Mutating an antibody Fv against the sporulation protein YqfC

The target is YqfC from Anaerofustis, possibly one domain of it: MKNFINDTKEKLTKSLQLPEEILLEKLNIEIMGNEKMNIINHKGIIFYSPENIRINTSSGLLSINGKDLLLSTLISEELIIEGQITSIEYII

The starting Fv, with heavy (HC) and light (LC) variable domains: VH: EVQLVESGGGLVKPGGSLKLSCAASGFTFEDYNMSWVRQTPEKRLEWVAMIIFYEDETYYPDSVKGRFTISRDNAKNTLYLQMSSLRSEDTAMYYCARQSWSLAFDYWGQGTLVTVSA VL: DIQMTQSPASQSASLGESVTITCLASQTVPILLAWYQQKPGKSPQLLIYAASNLADGVPSRFSGSGSGTKFSFKISSLQAEDFVSYYCQQIYGFPYTFGGGTKLEIK

The predicted pose of the binder on its target:
């Protein structure tokens, strides 16, 4: 069920929430400082390294850059990234 | 159903070259990272190459870097491994593997045997 | 490179028993560890991803646990088809590396 392709050129931080009629299963991203990031309703992890994590989402491919990044939680459609996050952007 | 079918294995002398192919079906091939994994006669599993699905990014262990090249043709749903400067320690069963979106390798082909001997 | 030390290399057990296989990583790999089953003459098949999550279609008698450097794989209530080989793999750092394998034999 984690099947998606969506190319986007926009930074995630400018994303708007979708209209209420499609809010179910919406991508939800919570960022706590530059150290922790909780992502709900992602569509799967494409690539992992301590410096870069790429995640497929309904809004596009999400690239998270940083140092000492790790996946501390992966349950259902929730994942938590910890480490030193330096940038977050969509990839084309 | 997902299927991966390797071909191109055979007997080759040290210093020789081979090109392996992996025909993929039953899934949208262009949406997945793909890898080659080999199993030696001693039954050790060794990852030998990966290609990222939407870019030319490729990754190799030092043991094969510079000698092996992974590539893909999305129009033909085919993964390739070009092997050169082959050594006896490259003798193995070579598997084509799909990397799932949970990062583990969720589908493997049946393998193609590469034997490197004088 | 991250070395994966898998133990035991072989294990004998009887039908209905439980067994535990261990993988130790030479450095931390948080939760990015997978377990595979390989039947004789066949390719590996994914059982567990992210240390503890069962792959689709895998019976619940299989389980995985651990994080960081020590990981365990358990088969409860062994069945005849379970007496095959098992491998762990870390997918945290390049190069991805496998444990040496465990062959499970019927006693």
């Amino acid at each position: 069920m984690k099947n998606f392709i969506n190319d986007t050129k926009e930074k995630l931080t400018k994303s708007l929430q979708l209209p209420e009629e499609i809010l179910l299963e919406k991508l939800n991203i919570e960022i706590m400082g530059n150290e922790k990031m909780n992502i709900i309703n992602h569509k799967g992890i494409i690539f992992y390294s301590p410096e870069n994590i790429r995640i497929n989402t309904s809004s596009g491919l999400l690239s998270i850059n940083g140092k000492d990044l790790l996946l501390s939680t992966l349950i259902s459609e929730e994942l938590i990234i910890e480490g030193q996050i330096t940038s977050i952007e969509y990839i084309i | 159903e997902v299927q991966l079918v390797e071909s191109g294995g055979g007997l080759v002398k040290p210093g020789g070259s081979l090109k392996l192919s992996c025909a993929a079906s039953g899934f949208t091939f262009e949406d997945y990272n793909m890898s080659w994994v080999r199993q030696t006669p001693e039954k050790r599993l060794e990852w030998v190459a990966m290609i990222i699905f939407y870019e030319d990014e490729t990754y190799y262990p030092d043991s094969v870097k510079g000698r092996f090249t992974i590539s893909r043709d999305n129009a033909k749903n085919t993964l390739y491994l070009q092997m050169s400067s082959l050594r006896s320690e490259d003798t193995a069963m070579y598997y084509c593997a799909r990397q799932s979106w949970s990062l583990a390798f969720d589908y493997w082909g049946q393998g193609t045997l590469v034997t490197v001997s004088a | 490179d991250i070395q994966m030390t898998q133990s035991p290399a072989s294990q004998s057990a009887s039908l209905g028993e439980s067994v535990t296989i261990t993988c130790l990583a030479s450095q931390t790999v948080p939760i990015l560890l997978a377990w595979y089953q390989q039947k004789p003459g066949k390719s590996p098949q994914l059982l567990i991803y992210a240390a503890s999550n069962l792959a689709d279609g895998v019976p619940s008698r299989f389980s995985g646990s651990g994080s960081g450097t020590k990981f365990s794989f358990k088969i409860s209530s062994l069945q005849a088809e379970d007496f095959v080989s098992y491998y762990c793999q870390q997918i945290y750092g390049f190069p991805y590396t496998f444990g040496g394998g465990t062959k499970l034999e019927i006693k």

Numbering is sequential along each chain, and residues without HC or LC belong to the target. All structures and binding changes here are computed, and none has been tested by experiment.

The site is largely hydrophobic, spanning the loop and strand from His42 to Tyr48, the stretch from Leu70 to Ser76, and nearby Arg54 and Leu61. At the start, HC Met50, Ile52, Tyr59 and Leu103 and LC Phe94 surround Phe47. HC Asn33 and the HC Trp101 backbone hydrogen-bond to the main chain of Ile46 and Ile45, respectively. HC Tyr54 and Glu57 engage Arg54, while the light chain covers Tyr48, Leu70, Leu71 and Leu74.

The first mutant is HC Phe53Leu + Glu55Tyr + Glu57Leu + Leu103Tyr, and computed binding goes down sharply. The model cannot place it reliably, so its new contacts are unknown. It removes the HC Glu57 salt bridge to Arg54, shrinks the side chain against Ile46 and Leu61, and enlarges the one against Ile45 and Phe47. Any of these could contribute.

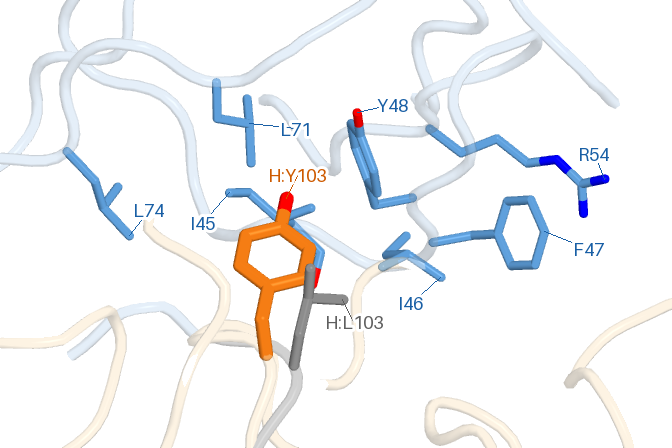
HC Leu103Tyr laid onto the earlier pose near Ile45, Phe47 and Tyr48, with the old side chain gray, the new one orange and target residues blue. Here and below, any dashes link polar atoms that lie close in one sampled model; a bond that most other predictions lack is treated as absent in the text.

With HC Asn33Thr + Glu57Phe + Tyr59Glu + LC Ala50Ser, computed binding goes down, again without a dependable pose. HC Glu57 can no longer pair with Arg54, the amide bonded to Ile46 is gone, and a carboxylate replaces a ring beside Phe47. Their effects cannot be separated.

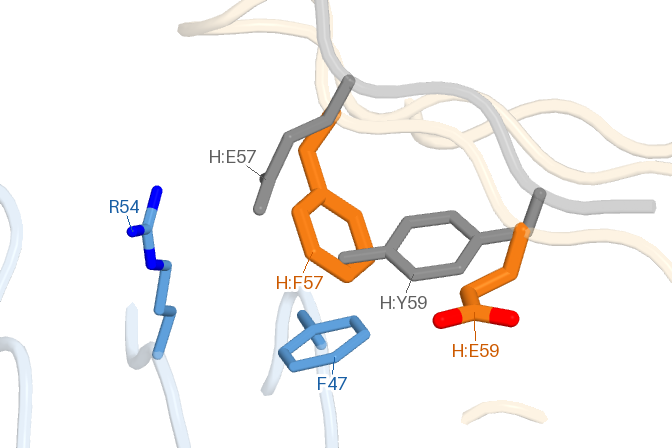
HC Glu57Phe + Tyr59Glu, with Phe47 and Arg54.

HC Tyr59Phe leaves computed binding about where it was. Either ring lies against Phe47, so the hydroxyl seems dispensable. The starting design remains the running best.

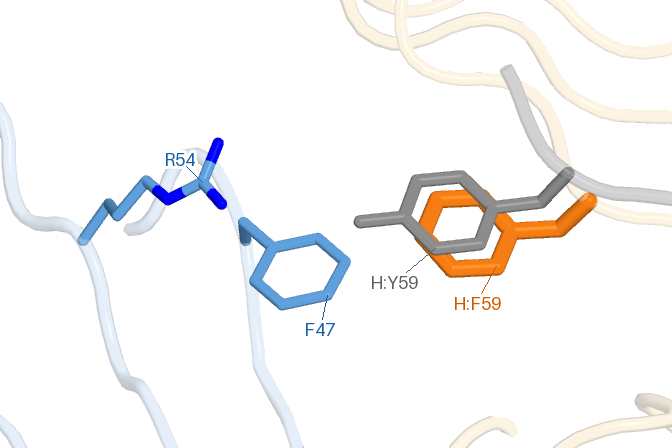
HC Tyr59Phe, with Phe47 and Arg54.

The framework mutation LC Tyr49Arg also makes little difference to computed binding. Neither side chain holds a steady contact with the target. HC Met50 and Leu103 lose touch with Phe47 at no apparent cost, and the mutation is not kept.

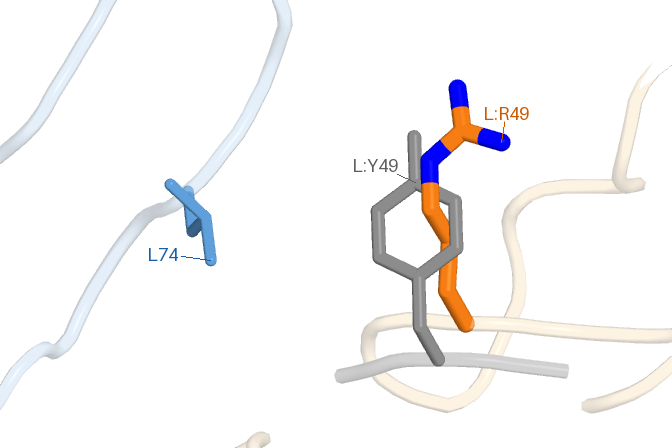
LC Tyr49Arg, with Leu74.

For HC Tyr54Asp + Glu55Asn, computed binding goes up, making this the running best. HC Tyr54 hydrogen-bonded to Arg54 and lay against Leu61 and Ile91. The aspartate keeps Leu61 and forms a salt bridge with Arg54, which HC Asn55 now grazes. That charge pairing plausibly helps, though the two mutations are not tested apart. HC Met50 and Leu103 again come away from Phe47.

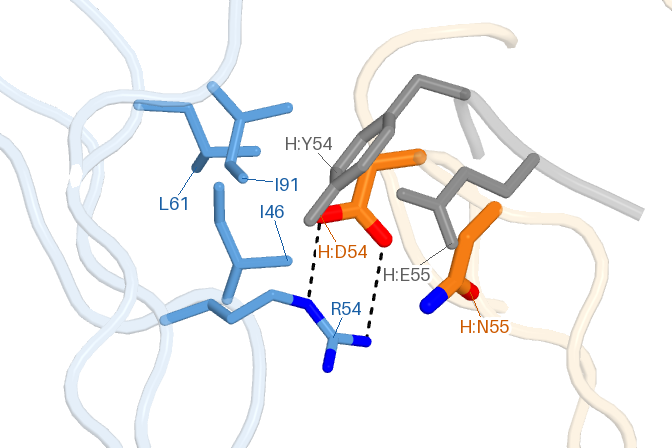
HC Tyr54Asp + Glu55Asn, with Ile46, Arg54, Leu61 and Ile91.

Next comes HC Asn33Ser + Tyr59Arg + Ser100Leu + LC Pro30Gly, and computed binding goes down steeply. No trustworthy pose emerges. The mutant shortens the hydrogen-bond partner of Ile46, puts a charge where a ring met Phe47, adds bulk near Ile45 and removes the proline against Leu70. No single mutation can be blamed.

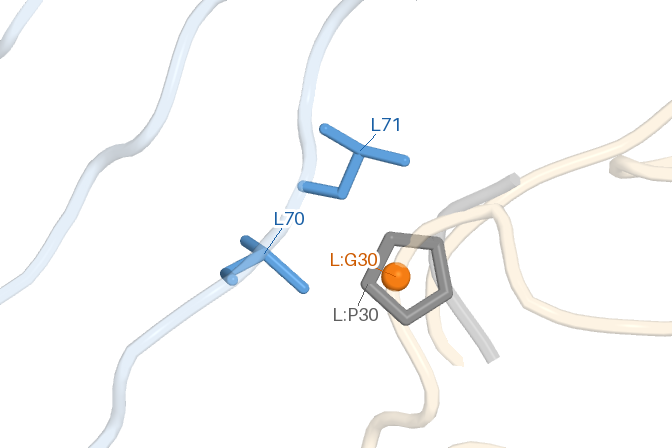
LC Pro30Gly, with Leu70 and Leu71.

Computed binding is essentially unchanged by LC Tyr92Phe. The ring rests against Tyr48 with or without its hydroxyl, and the running best keeps its tyrosine.

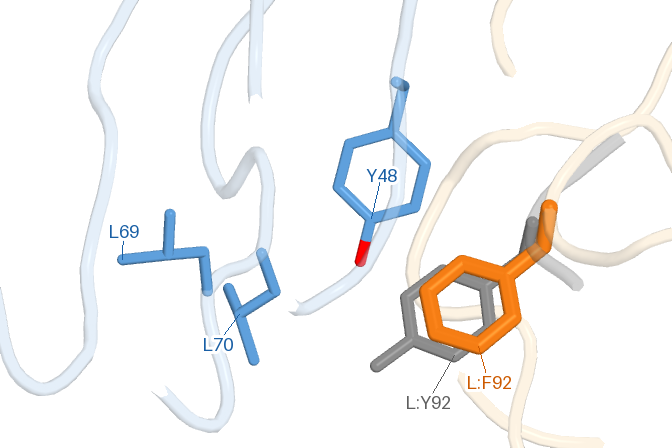
LC Tyr92Phe, with Tyr48, Leu69 and Leu70.

HC Ile52Leu sends computed binding up and is carried forward. Both isomers contact Phe47, so the contacts alone do not explain the gain, though moving the branch point outward may fit the ring better. The HC Glu57 salt bridge to Arg54 disappears, suggesting it is expendable with HC Asp54 present.

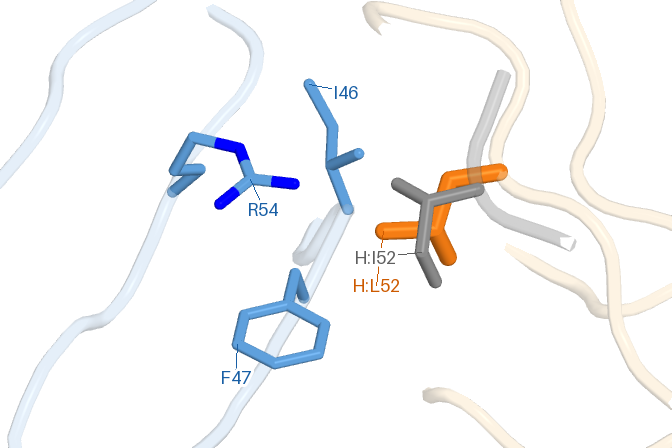
HC Ile52Leu, with Ile46, Phe47 and Arg54.

When HC Asp56Gly + Gln99Gly + LC Tyr92Phe + Tyr96Trp are made together, computed binding goes up, and all four join the running best. HC 56 and LC 96 have no steady target contact before or after, and HC 99 loses a faint one with Ile46. LC 92 stays against Tyr48 but gives up a hydrogen bond to it that had appeared in the preceding design, while HC Asp54 leaves Leu61. Nothing here accounts for the gain, which may come indirectly through loop shape.

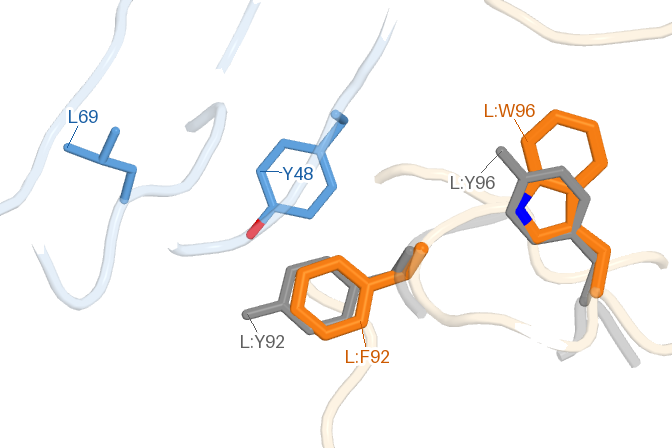
LC Tyr92Phe + Tyr96Trp, with Tyr48 and Leu69.

With LC Pro30Gly on its own, computed binding goes up, and the glycine is kept. The proline sat against Leu70, which glycine only brushes, so added backbone freedom may let the loop settle better. This also suggests that the other mutations drove the loss in the earlier mutant containing it, although the background has since changed.

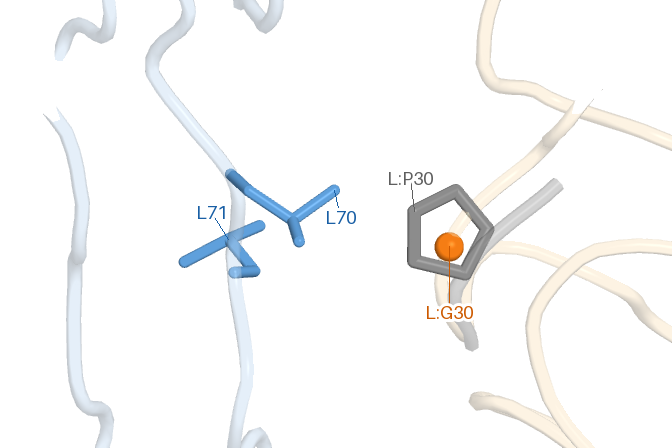
LC Pro30Gly, with Leu70 and Leu71.

HC Leu52Thr + Leu103Met + LC Ile31Arg + Leu32Lys takes computed binding far down, leaving the pose uncertain. In the running best, HC Leu52 meets Phe47, HC Leu103 meets Ile45, LC Ile31 covers Leu71 and Thr73, and LC Leu32 covers Tyr48 and Leu71. Charged or polar groups probably suit these mostly nonpolar surfaces poorly, but no mutation is isolated.

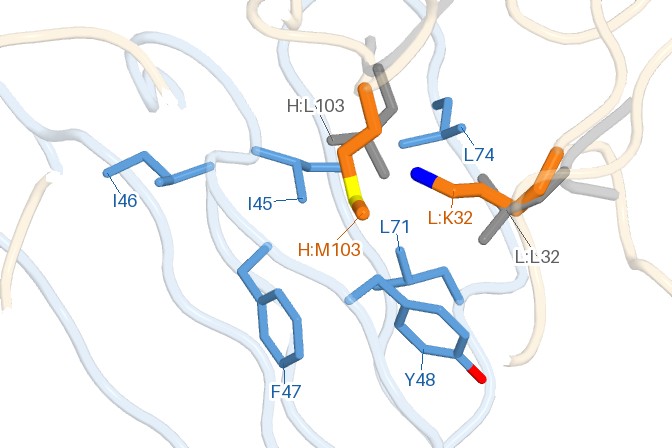
HC Leu103Met + LC Leu32Lys, with Ile45, Phe47, Tyr48 and Leu71.

The reversion LC Phe92Tyr has no appreciable effect on computed binding. Contact with Tyr48 persists, and once more the hydroxyl seems immaterial. Phenylalanine stays in the running best.

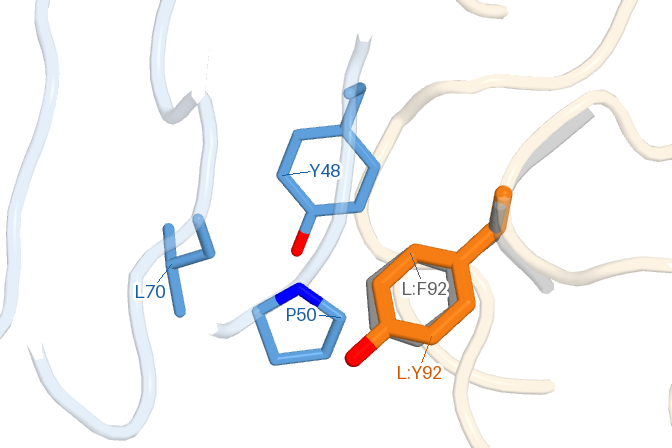
LC Phe92Tyr, with Tyr48, Pro50 and Leu70.

In HC Asp54Tyr + Asn55Glu + Gly56Asp + Trp101Phe, three reversions accompany a smaller ring, and computed binding goes down a long way. HC 54 trades its Arg54 salt bridge and Ile46 contact for Leu61. HC Trp101 had spread across His42, Gly44, Leu74, Ile75 and Ser76, whereas phenylalanine reaches only Gly44 and Ile46, though the backbone bond to Ile45 survives. Both the lost charge pair and the reduced coverage are plausible causes.

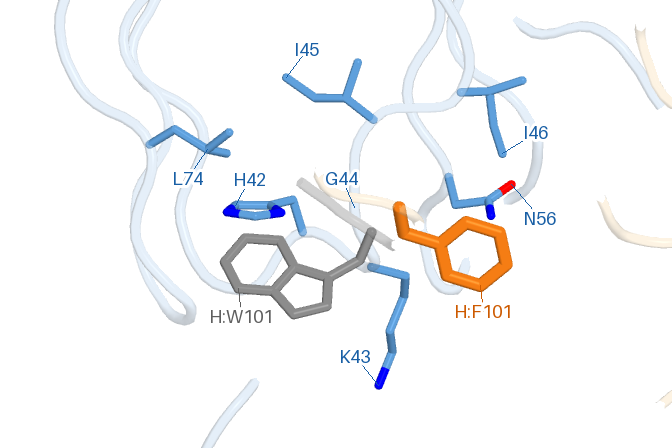
HC Trp101Phe, with His42, Gly44, Ile45, Ile46 and Leu74.

Computed binding holds roughly level with LC Ile91Gln. The isoleucine has no steady target contact and the glutamine merely skims Tyr48, so little changes and it is not adopted.

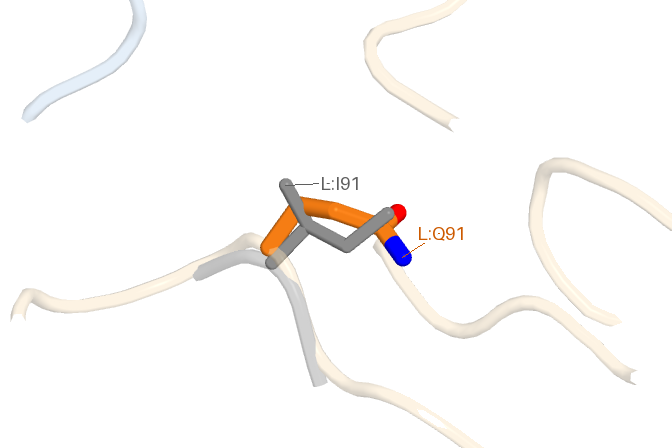
LC Ile91Gln, with no target residue close enough to draw.

For HC Leu52Arg + Ser102Arg + LC Phe92Ile + Phe94Leu, computed binding goes down heavily. HC Arg52 still meets Phe47 but brings its positive charge close to Arg54. HC Arg102 makes only glancing contacts around His42 and Leu74, and may crowd HC Trp101, which loses His42, Leu74 and Ile75. LC Ile92 keeps Tyr48, but LC Leu94 no longer holds Phe47. New contacts from HC Met50 to Phe47 and HC Leu103 to Tyr48 evidently do not compensate.

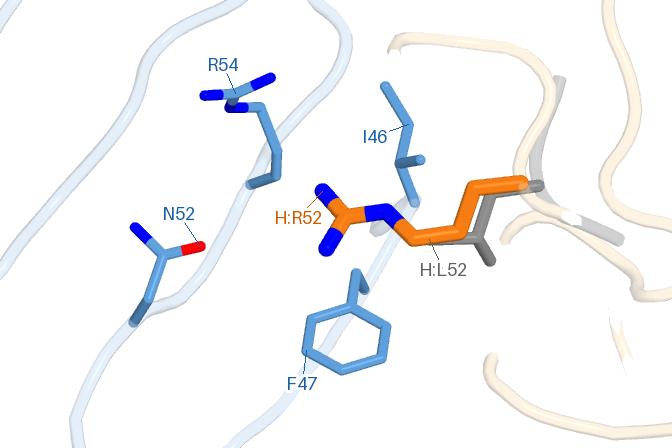
HC Leu52Arg, with Ile46, Phe47, Asn52 and Arg54.

LC Ile91Asn leaves computed binding much the same and is not kept. Neither residue steadily engages the target, consistent with the tolerance for glutamine here.

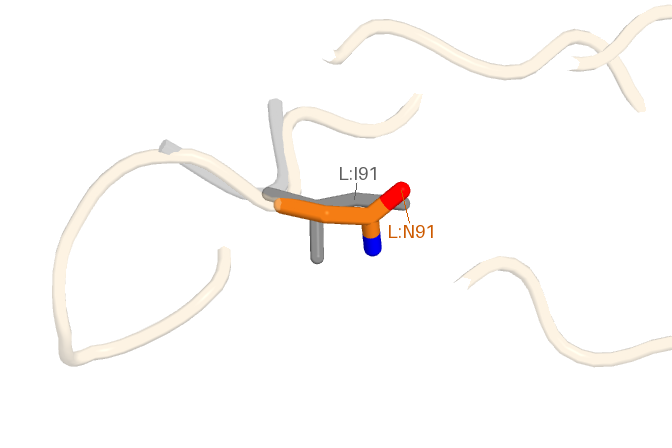
LC Ile91Asn, with no target residue close enough to draw.

With LC Leu32Val, computed binding goes down sharply. Leucine bridges Tyr48 and Leu71, while valine, one carbon shorter, loses Tyr48 and scarcely reaches Leu71. Both are hydrophobic, so this single mutation points to reach and shape as the requirement.

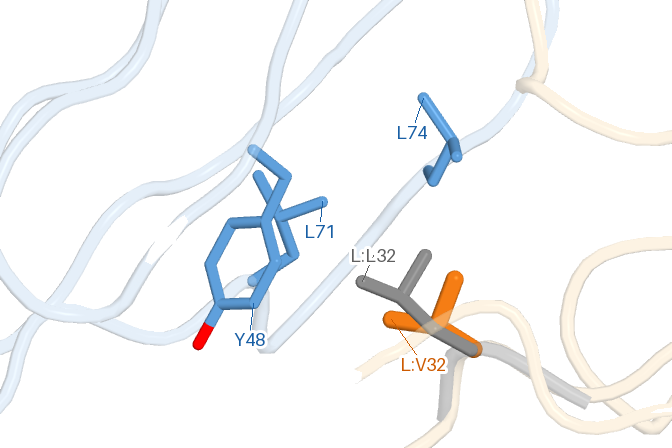
LC Leu32Val, with Tyr48, Leu71 and Leu74.

The best design overall carries HC Ile52Leu + Tyr54Asp + Glu55Asn + Asp56Gly + Gln99Gly and LC Pro30Gly + Tyr92Phe + Tyr96Trp. Its computed binding is far above that of the start, and its interface is confidently predicted.

The final sequence: VH: EVQLVESGGGLVKPGGSLKLSCAASGFTFEDYNMSWVRQTPEKRLEWVAMILFDNGETYYPDSVKGRFTISRDNAKNTLYLQMSSLRSEDTAMYYCARGSWSLAFDYWGQGTLVTVSA VL: DIQMTQSPASQSASLGESVTITCLASQTVGILLAWYQQKPGKSPQLLIYAASNLADGVPSRFSGSGSGTKFSFKISSLQAEDFVSYYCQQIFGFPWTFGGGTKLEIK

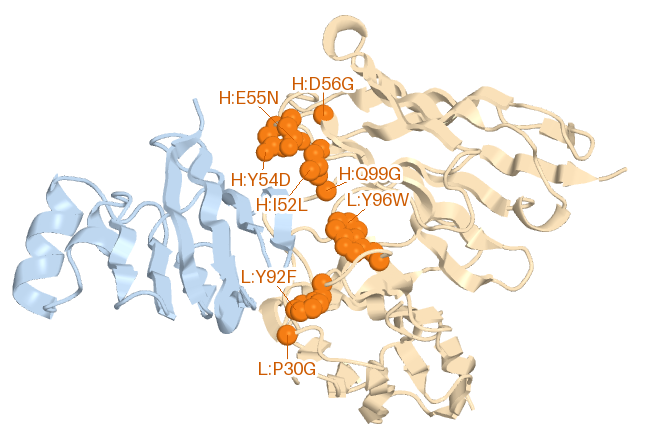
The whole final complex, with the target pale blue, the binder pale orange and side chains that differ from the start as orange spheres.

The predictions favor well-fitted hydrophobic side chains around Phe47, Tyr48 and Leu71. The clearest evidence, from single mutations, is for leucine over valine at LC 32, leucine over isoleucine at HC 52, and glycine over proline at LC 30. Rings at HC 59 and LC 94 also meet Phe47, and one at LC 92 meets Tyr48. Tyrosine and phenylalanine serve about equally at HC 59 and LC 92, and LC 49 and 91 tolerate the changes tried.

On evidence from combined mutations, the models also favor aspartate at HC 54 opposite Arg54, and tryptophan at HC 101 spanning His42 and Gly44 to Leu74, Ile75 and Ser76. The final interface retains hydrogen bonds from HC Asn33 and Trp101 to the Ile46 and Ile45 backbone, and adds one from LC Asn53 to the Leu74 backbone. HC Phe53 and Leu103 and LC Ile31 and Ala50 complete the nonpolar cover. The predictions argue against shortening LC Leu32 and, less directly, against positive charge beside Arg54, charged groups on the hydrophobic patches, and shrinking or crowding HC Trp101.